Target, a DUF6968 domain-containing protein (possibly just one domain of it): MKRDEYVSIRKLSGVRGSGEAVDITVAVGIPYRDEKMDSWACPVKAEGLFKKLADQHGIDSWQAFRLCQKLVVSLLHDFLDKGGKLYIFGEDKEMTYEEIEEFF

Starting binder, a 118-residue nanobody, numbered sequentially rather than by an antibody scheme: QVQLVESGGGLVQPGGSLRLSCAASGFTFRDANMNWYRQVPGQGLEWVTSINQFGLTDYADSVKGRFTVSRDNPKSTVSLQMNSLKPEDTGVYYCMALEDTRKAGLHWGQGTQVTVSS

The site combined a target loop spanning Phe50 to Ala54, a helical face around Lys70 and Ser74, and Met37 on another loop. Nanobody framework residues Tyr37, Gln43, Leu45, Glu46, Trp47 and Trp108 held the first loop, CDR3 lay against the helix, and Leu56 of CDR2 rested on Met37. All structures and binding outcomes here are predictions, with no measurements behind them. Every swap was made in the nanobody, starting from the best design so far, the parent.

The first candidate, D100E/A104L, was predicted to bind far more strongly than the starting design. Ala104 had touched the target's Lys70, whereas Leu104 also reached Leu71 and made a backbone hydrogen bond to Ser74. Glu100 packed against target Leu67, which the shorter aspartate had only grazed, and binder Lys103 gained a salt bridge to target Glu101. Fuller coverage of the helix probably helped, though neither swap was tested alone. This became the parent.

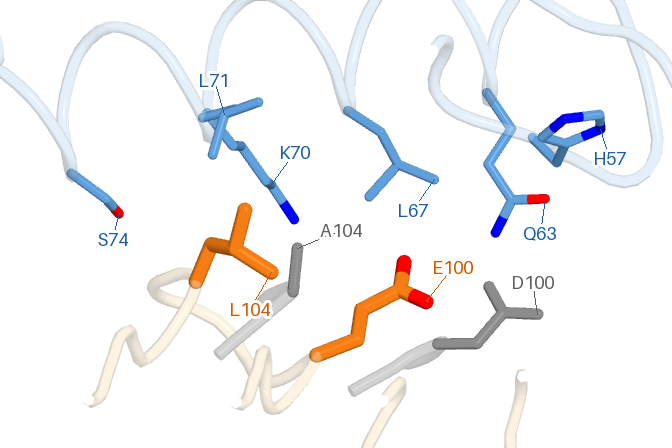
D100E/A104L beside the target's Leu67, Lys70, Leu71 and Ser74, with old side chains gray, new ones orange and target residues blue. Each close-up shows one of several predicted models, with close polar atoms joined by dashes; only those that persist from model to model count as bonds in the text.

Computationally, D58Y/L104W bound less well than the parent. Tyr58 removed a like-charge pairing with the target's Asp34 and packed on its Met37 and His57. But Trp104 kept none of leucine's helix contacts, and binder Tyr37 lost its hydrogen bond to target Ala54. The indole may have been too bulky, masking any benefit from the tyrosine.

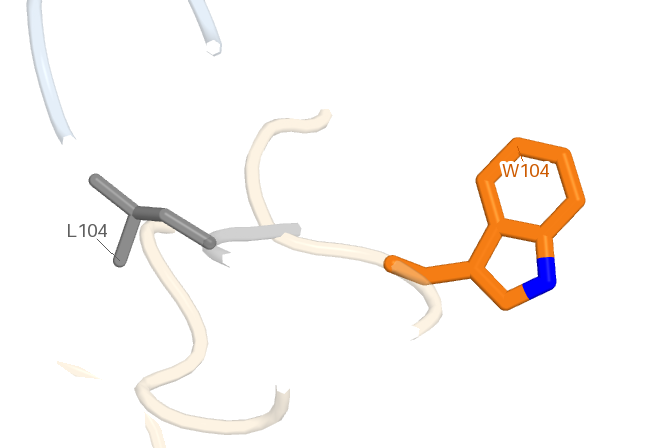
L104W, with the old binder overlaid on the new pose and no target residue close enough to draw.

Predicted affinity for L106P was severely compromised. Leu106 had packed against the target's Ser74 and Leu75, and with proline no reliable pose emerged. Proline lacks leucine's reach and restricts the backbone, and either could have unsettled CDR3.

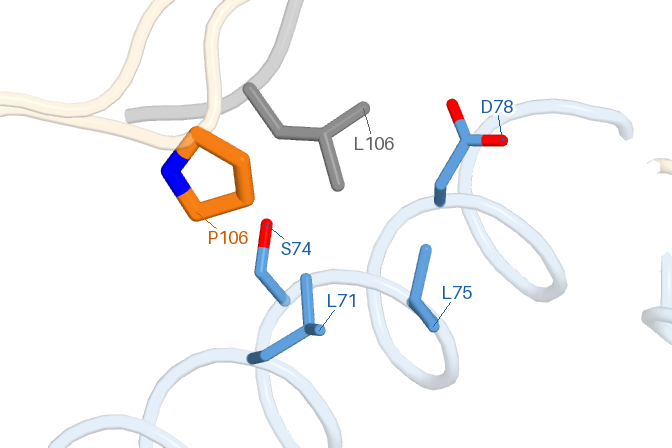
L106P near the target's Leu71, Ser74, Leu75 and Asp78.

The L106V candidate's affinity was estimated to be lower than the parent's. Valine touched target Lys70 and Ser74 but no longer Leu75, and the nanobody shifted. It gained contacts with target His57 while losing framework hydrogen bonds to Lys51 and Ala54. Hydrophobic character alone was apparently insufficient without leucine's length.

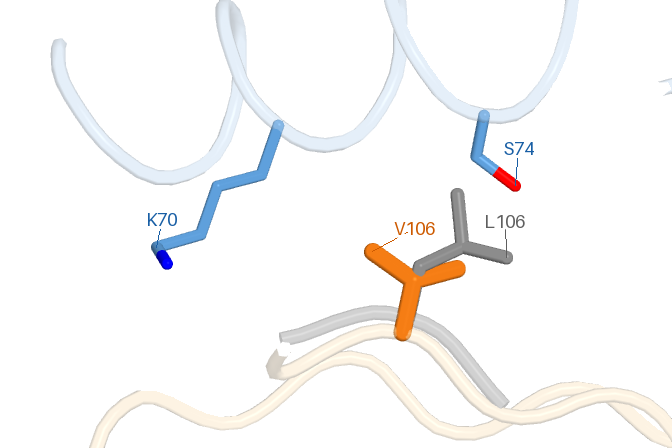
L106V beside the target's Lys70 and Ser74, with the old binder overlaid on the new pose.

After K103R, the nanobody was expected to bind more tightly. Both lysine and arginine formed a salt bridge with the target's Glu101, so the partner was unchanged. Arginine's broad guanidinium group may simply have met the carboxylate with better geometry. The swap was carried forward.

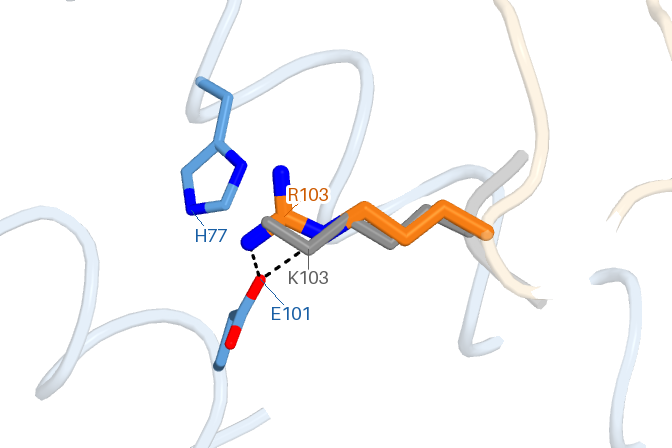
K103R near the target's His77 and Glu101.

L98M roughly matched the parent in the predictions. Leu98 had only brushed the target's Gln56 and Leu71, and methionine brushed Gln56 alone, while binder Leu106 picked up Leu71. Exchanging similar hydrophobic side chains at such a marginal contact seemed to matter little, and leucine stayed.

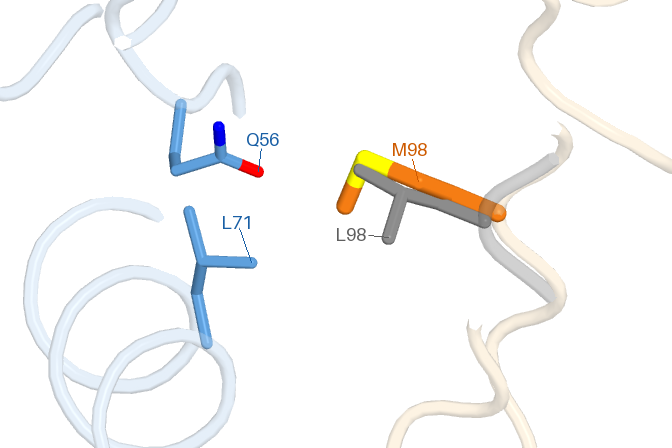
L98M near the target's Gln56 and Leu71.

Against the parent, L56K was predicted to be much weaker. Lysine still packed on the target's Met37, as leucine had, but binder Leu104 moved from target Leu71 to Leu67 and binder Glu46 stopped packing on Lys51. A charge may be unwelcome against methionine, particularly with target Lys36 next door, though the contacts hardly explain so large a drop.

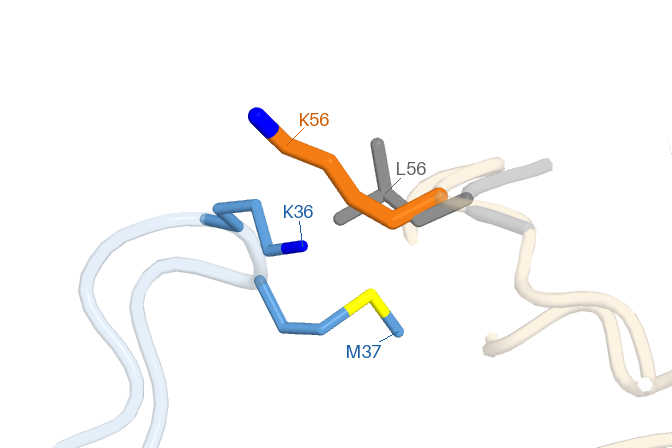
L56K beside the target's Lys36 and Met37.

In the modelling, L98A/E100R compared very unfavorably with the parent. Ala98 still only skimmed target Gln56. Glu100 had been lightly touching the target's Gln63 and Leu67, but Arg100 went to His57 and Gly58, hydrogen bonding to the latter's backbone. The pose shifted, breaking the salt bridge to target Glu101 and pulling binder Leu104 off Leu71. The new contacts seemingly could not repay those losses, whichever swap caused them.

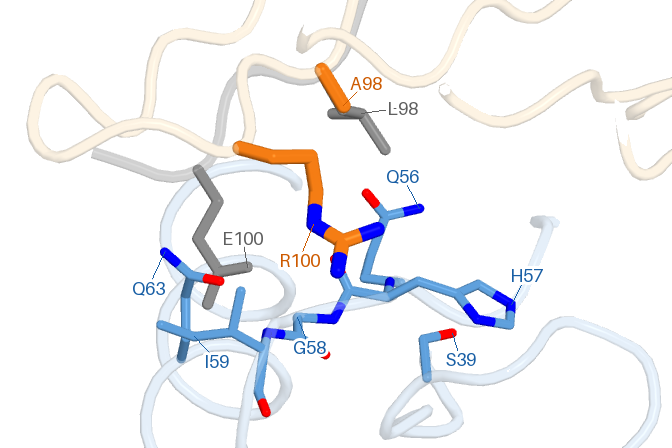
L98A/E100R near the target's Gln56, His57, Gly58 and Gln63, with the old binder overlaid on the new pose.

For S50R/R102I, computed affinity fell sharply. Ser50 had made only glancing contact with the target's Ala54, as had Arg102 with Lys70, yet the candidate could not be placed with confidence. Arginine might have crowded the space at position 50, or isoleucine might have altered CDR3; the two effects could not be separated.

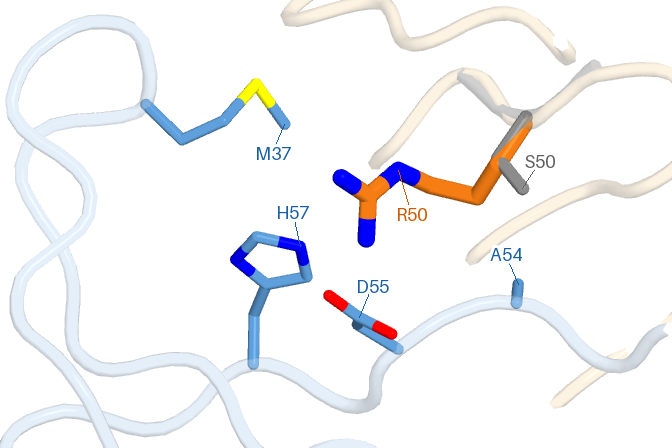
S50R near the target's Met37, Ala54, Asp55 and His57, with the candidate overlaid on the earlier pose.

The affinity of T101G was estimated to exceed the parent's. Threonine had scarcely reached the target's Lys70, whereas Gly101 hydrogen bonded to it through the backbone. Dropping a branched side chain probably let CDR3 bend into a better position. This candidate became the parent.

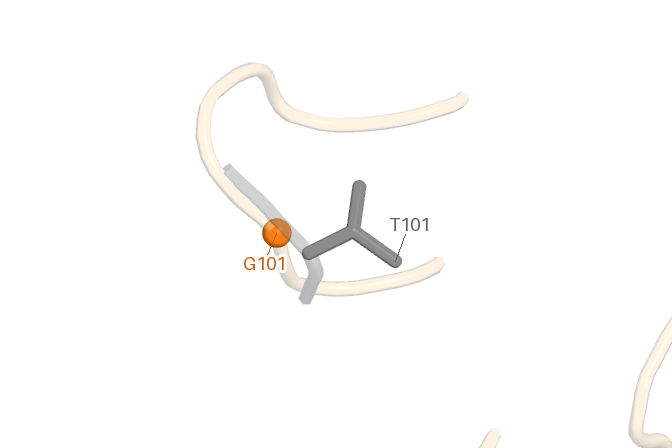
T101G, with no target residue close enough to draw.

With S50M, binding was predicted to loosen. Methionine packed on the target's Met37, where serine had merely grazed Ala54. The extra contact does not explain the loss, though a long side chain may have been hard to accommodate there.

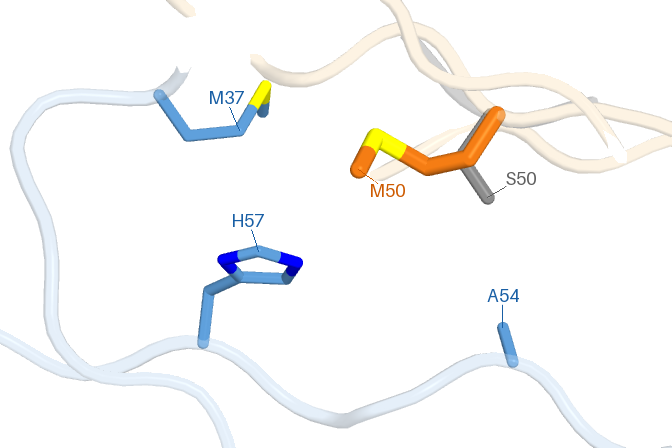
S50M near the target's Met37, Ala54 and His57.

R103V/L104G fell far short of the parent in the calculations. Valine could not form arginine's salt bridge and only skirted the target's His77 and Glu101. Gly104 had no stable contact in place of leucine's hold on target Lys70, Leu71 and Ser74. Both losses plausibly contributed.

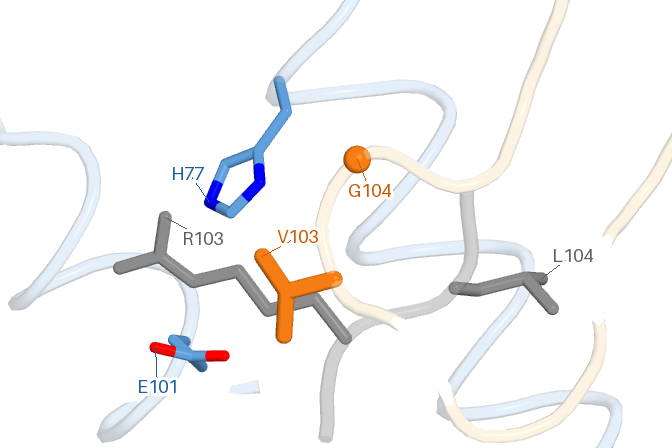
R103V/L104G near the target's His77 and Glu101, with the old binder overlaid on the new pose.

L106H came out much weaker than the parent in the prediction. Histidine packed on the target's Leu71 instead of Ser74 and Leu75. The binder also lost the Gly101 hydrogen bond, the Arg103 salt bridge and Leu104's contact with Leu71. A flat, polar ring in leucine's place appeared to disturb much of CDR3.

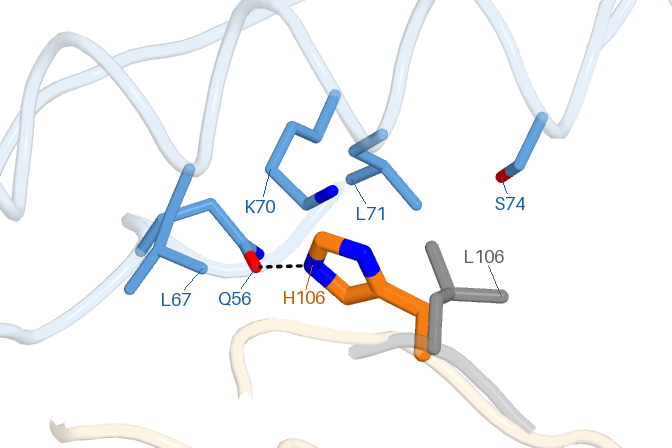
L106H near the target's Leu67, Lys70, Leu71 and Ser74, with the old binder overlaid on the new pose.

Computationally, S50G bound less favorably than the parent. Serine's light touch on the target's Ala54 disappeared, along with binder Tyr37's hydrogen bond to that residue's backbone. Since methionine had also fared worse, serine may have been the right size to support this corner without crowding it.

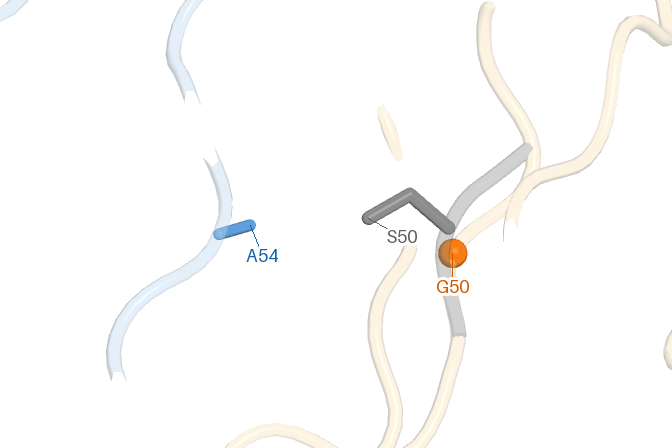
S50G near the target's Ala54.

Predicted affinity for T57M/L104K was reduced. Met57, like threonine, was only at the fringe of target Met37. Lys104 abandoned leucine's helix contacts for target Tyr97. Binder Trp108 gained a hydrogen bond to Asp78, but those from binder Tyr37 and Gly101 were lost. Lysine's departure from the helix was the likelier cause, although it was not tested alone.

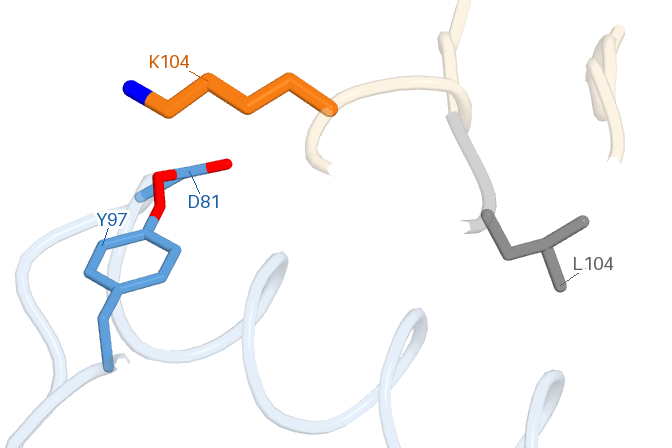
L104K near the target's Asp81 and Tyr97, with the old binder overlaid on the new pose.

The L104I candidate's estimated affinity was far below the parent's. Isoleucine kept the packing on target Lys70 and Leu71 and the backbone hydrogen bond to Ser74, so the contacts do not account for the result. Branching closer to the backbone may have strained the loop or worsened the fit.

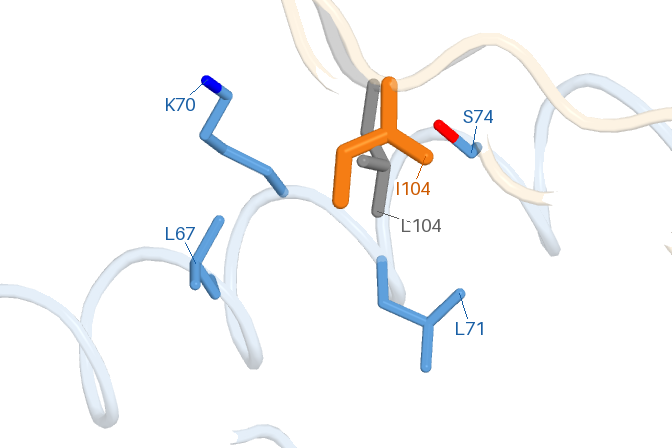
L104I beside the target's Leu67, Lys70, Leu71 and Ser74.

The best design overall carried D100E/T101G/K103R/A104L. It had a confidently modelled interface and was predicted to bind far better than the start.

Final sequence: QVQLVESGGGLVQPGGSLRLSCAASGFTFRDANMNWYRQVPGQGLEWVTSINQFGLTDYADSVKGRFTVSRDNPKSTVSLQMNSLKPEDTGVYYCMALEEGRRLGLHWGQGTQVTVSS

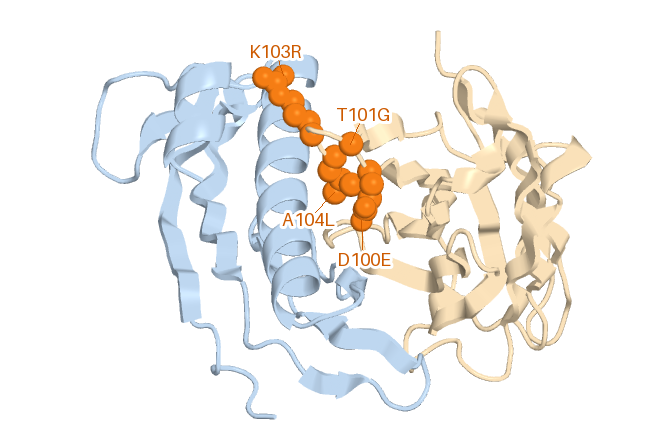
The final complex, with the target pale blue, the binder pale orange and side chains differing from the start shown as orange spheres.

For this target, the predictions favored a framework grip on the Phe50 to Ala54 loop combined with a closely fitted CDR3 on the helix. Binder Tyr37, Leu45, Trp47 and Trp108 supplied aromatic and aliphatic packing on the loop, with Leu45 and Trp47 also pairing with its backbone, though none was varied. On the helix, leucine was preferred at both 104, against target Lys70 and Leu71, and 106, against Ser74 and Leu75. Arginine suited 103 opposite target Glu101, glycine at 101 allowed a backbone bond to Lys70, and glutamate at 100 lay on Leu67, although its own contribution was never isolated. In CDR2, the models favored leucine at 56 against target Met37 and a small serine at 50.

The predictions argued against lysine at 56, enlarging or removing the side chain at 50, and replacing either of those CDR3 leucines, even with isoleucine at 104 or valine at 106. New contacts gained at the expense of the existing loop and helix contacts generally went with weaker predicted binding.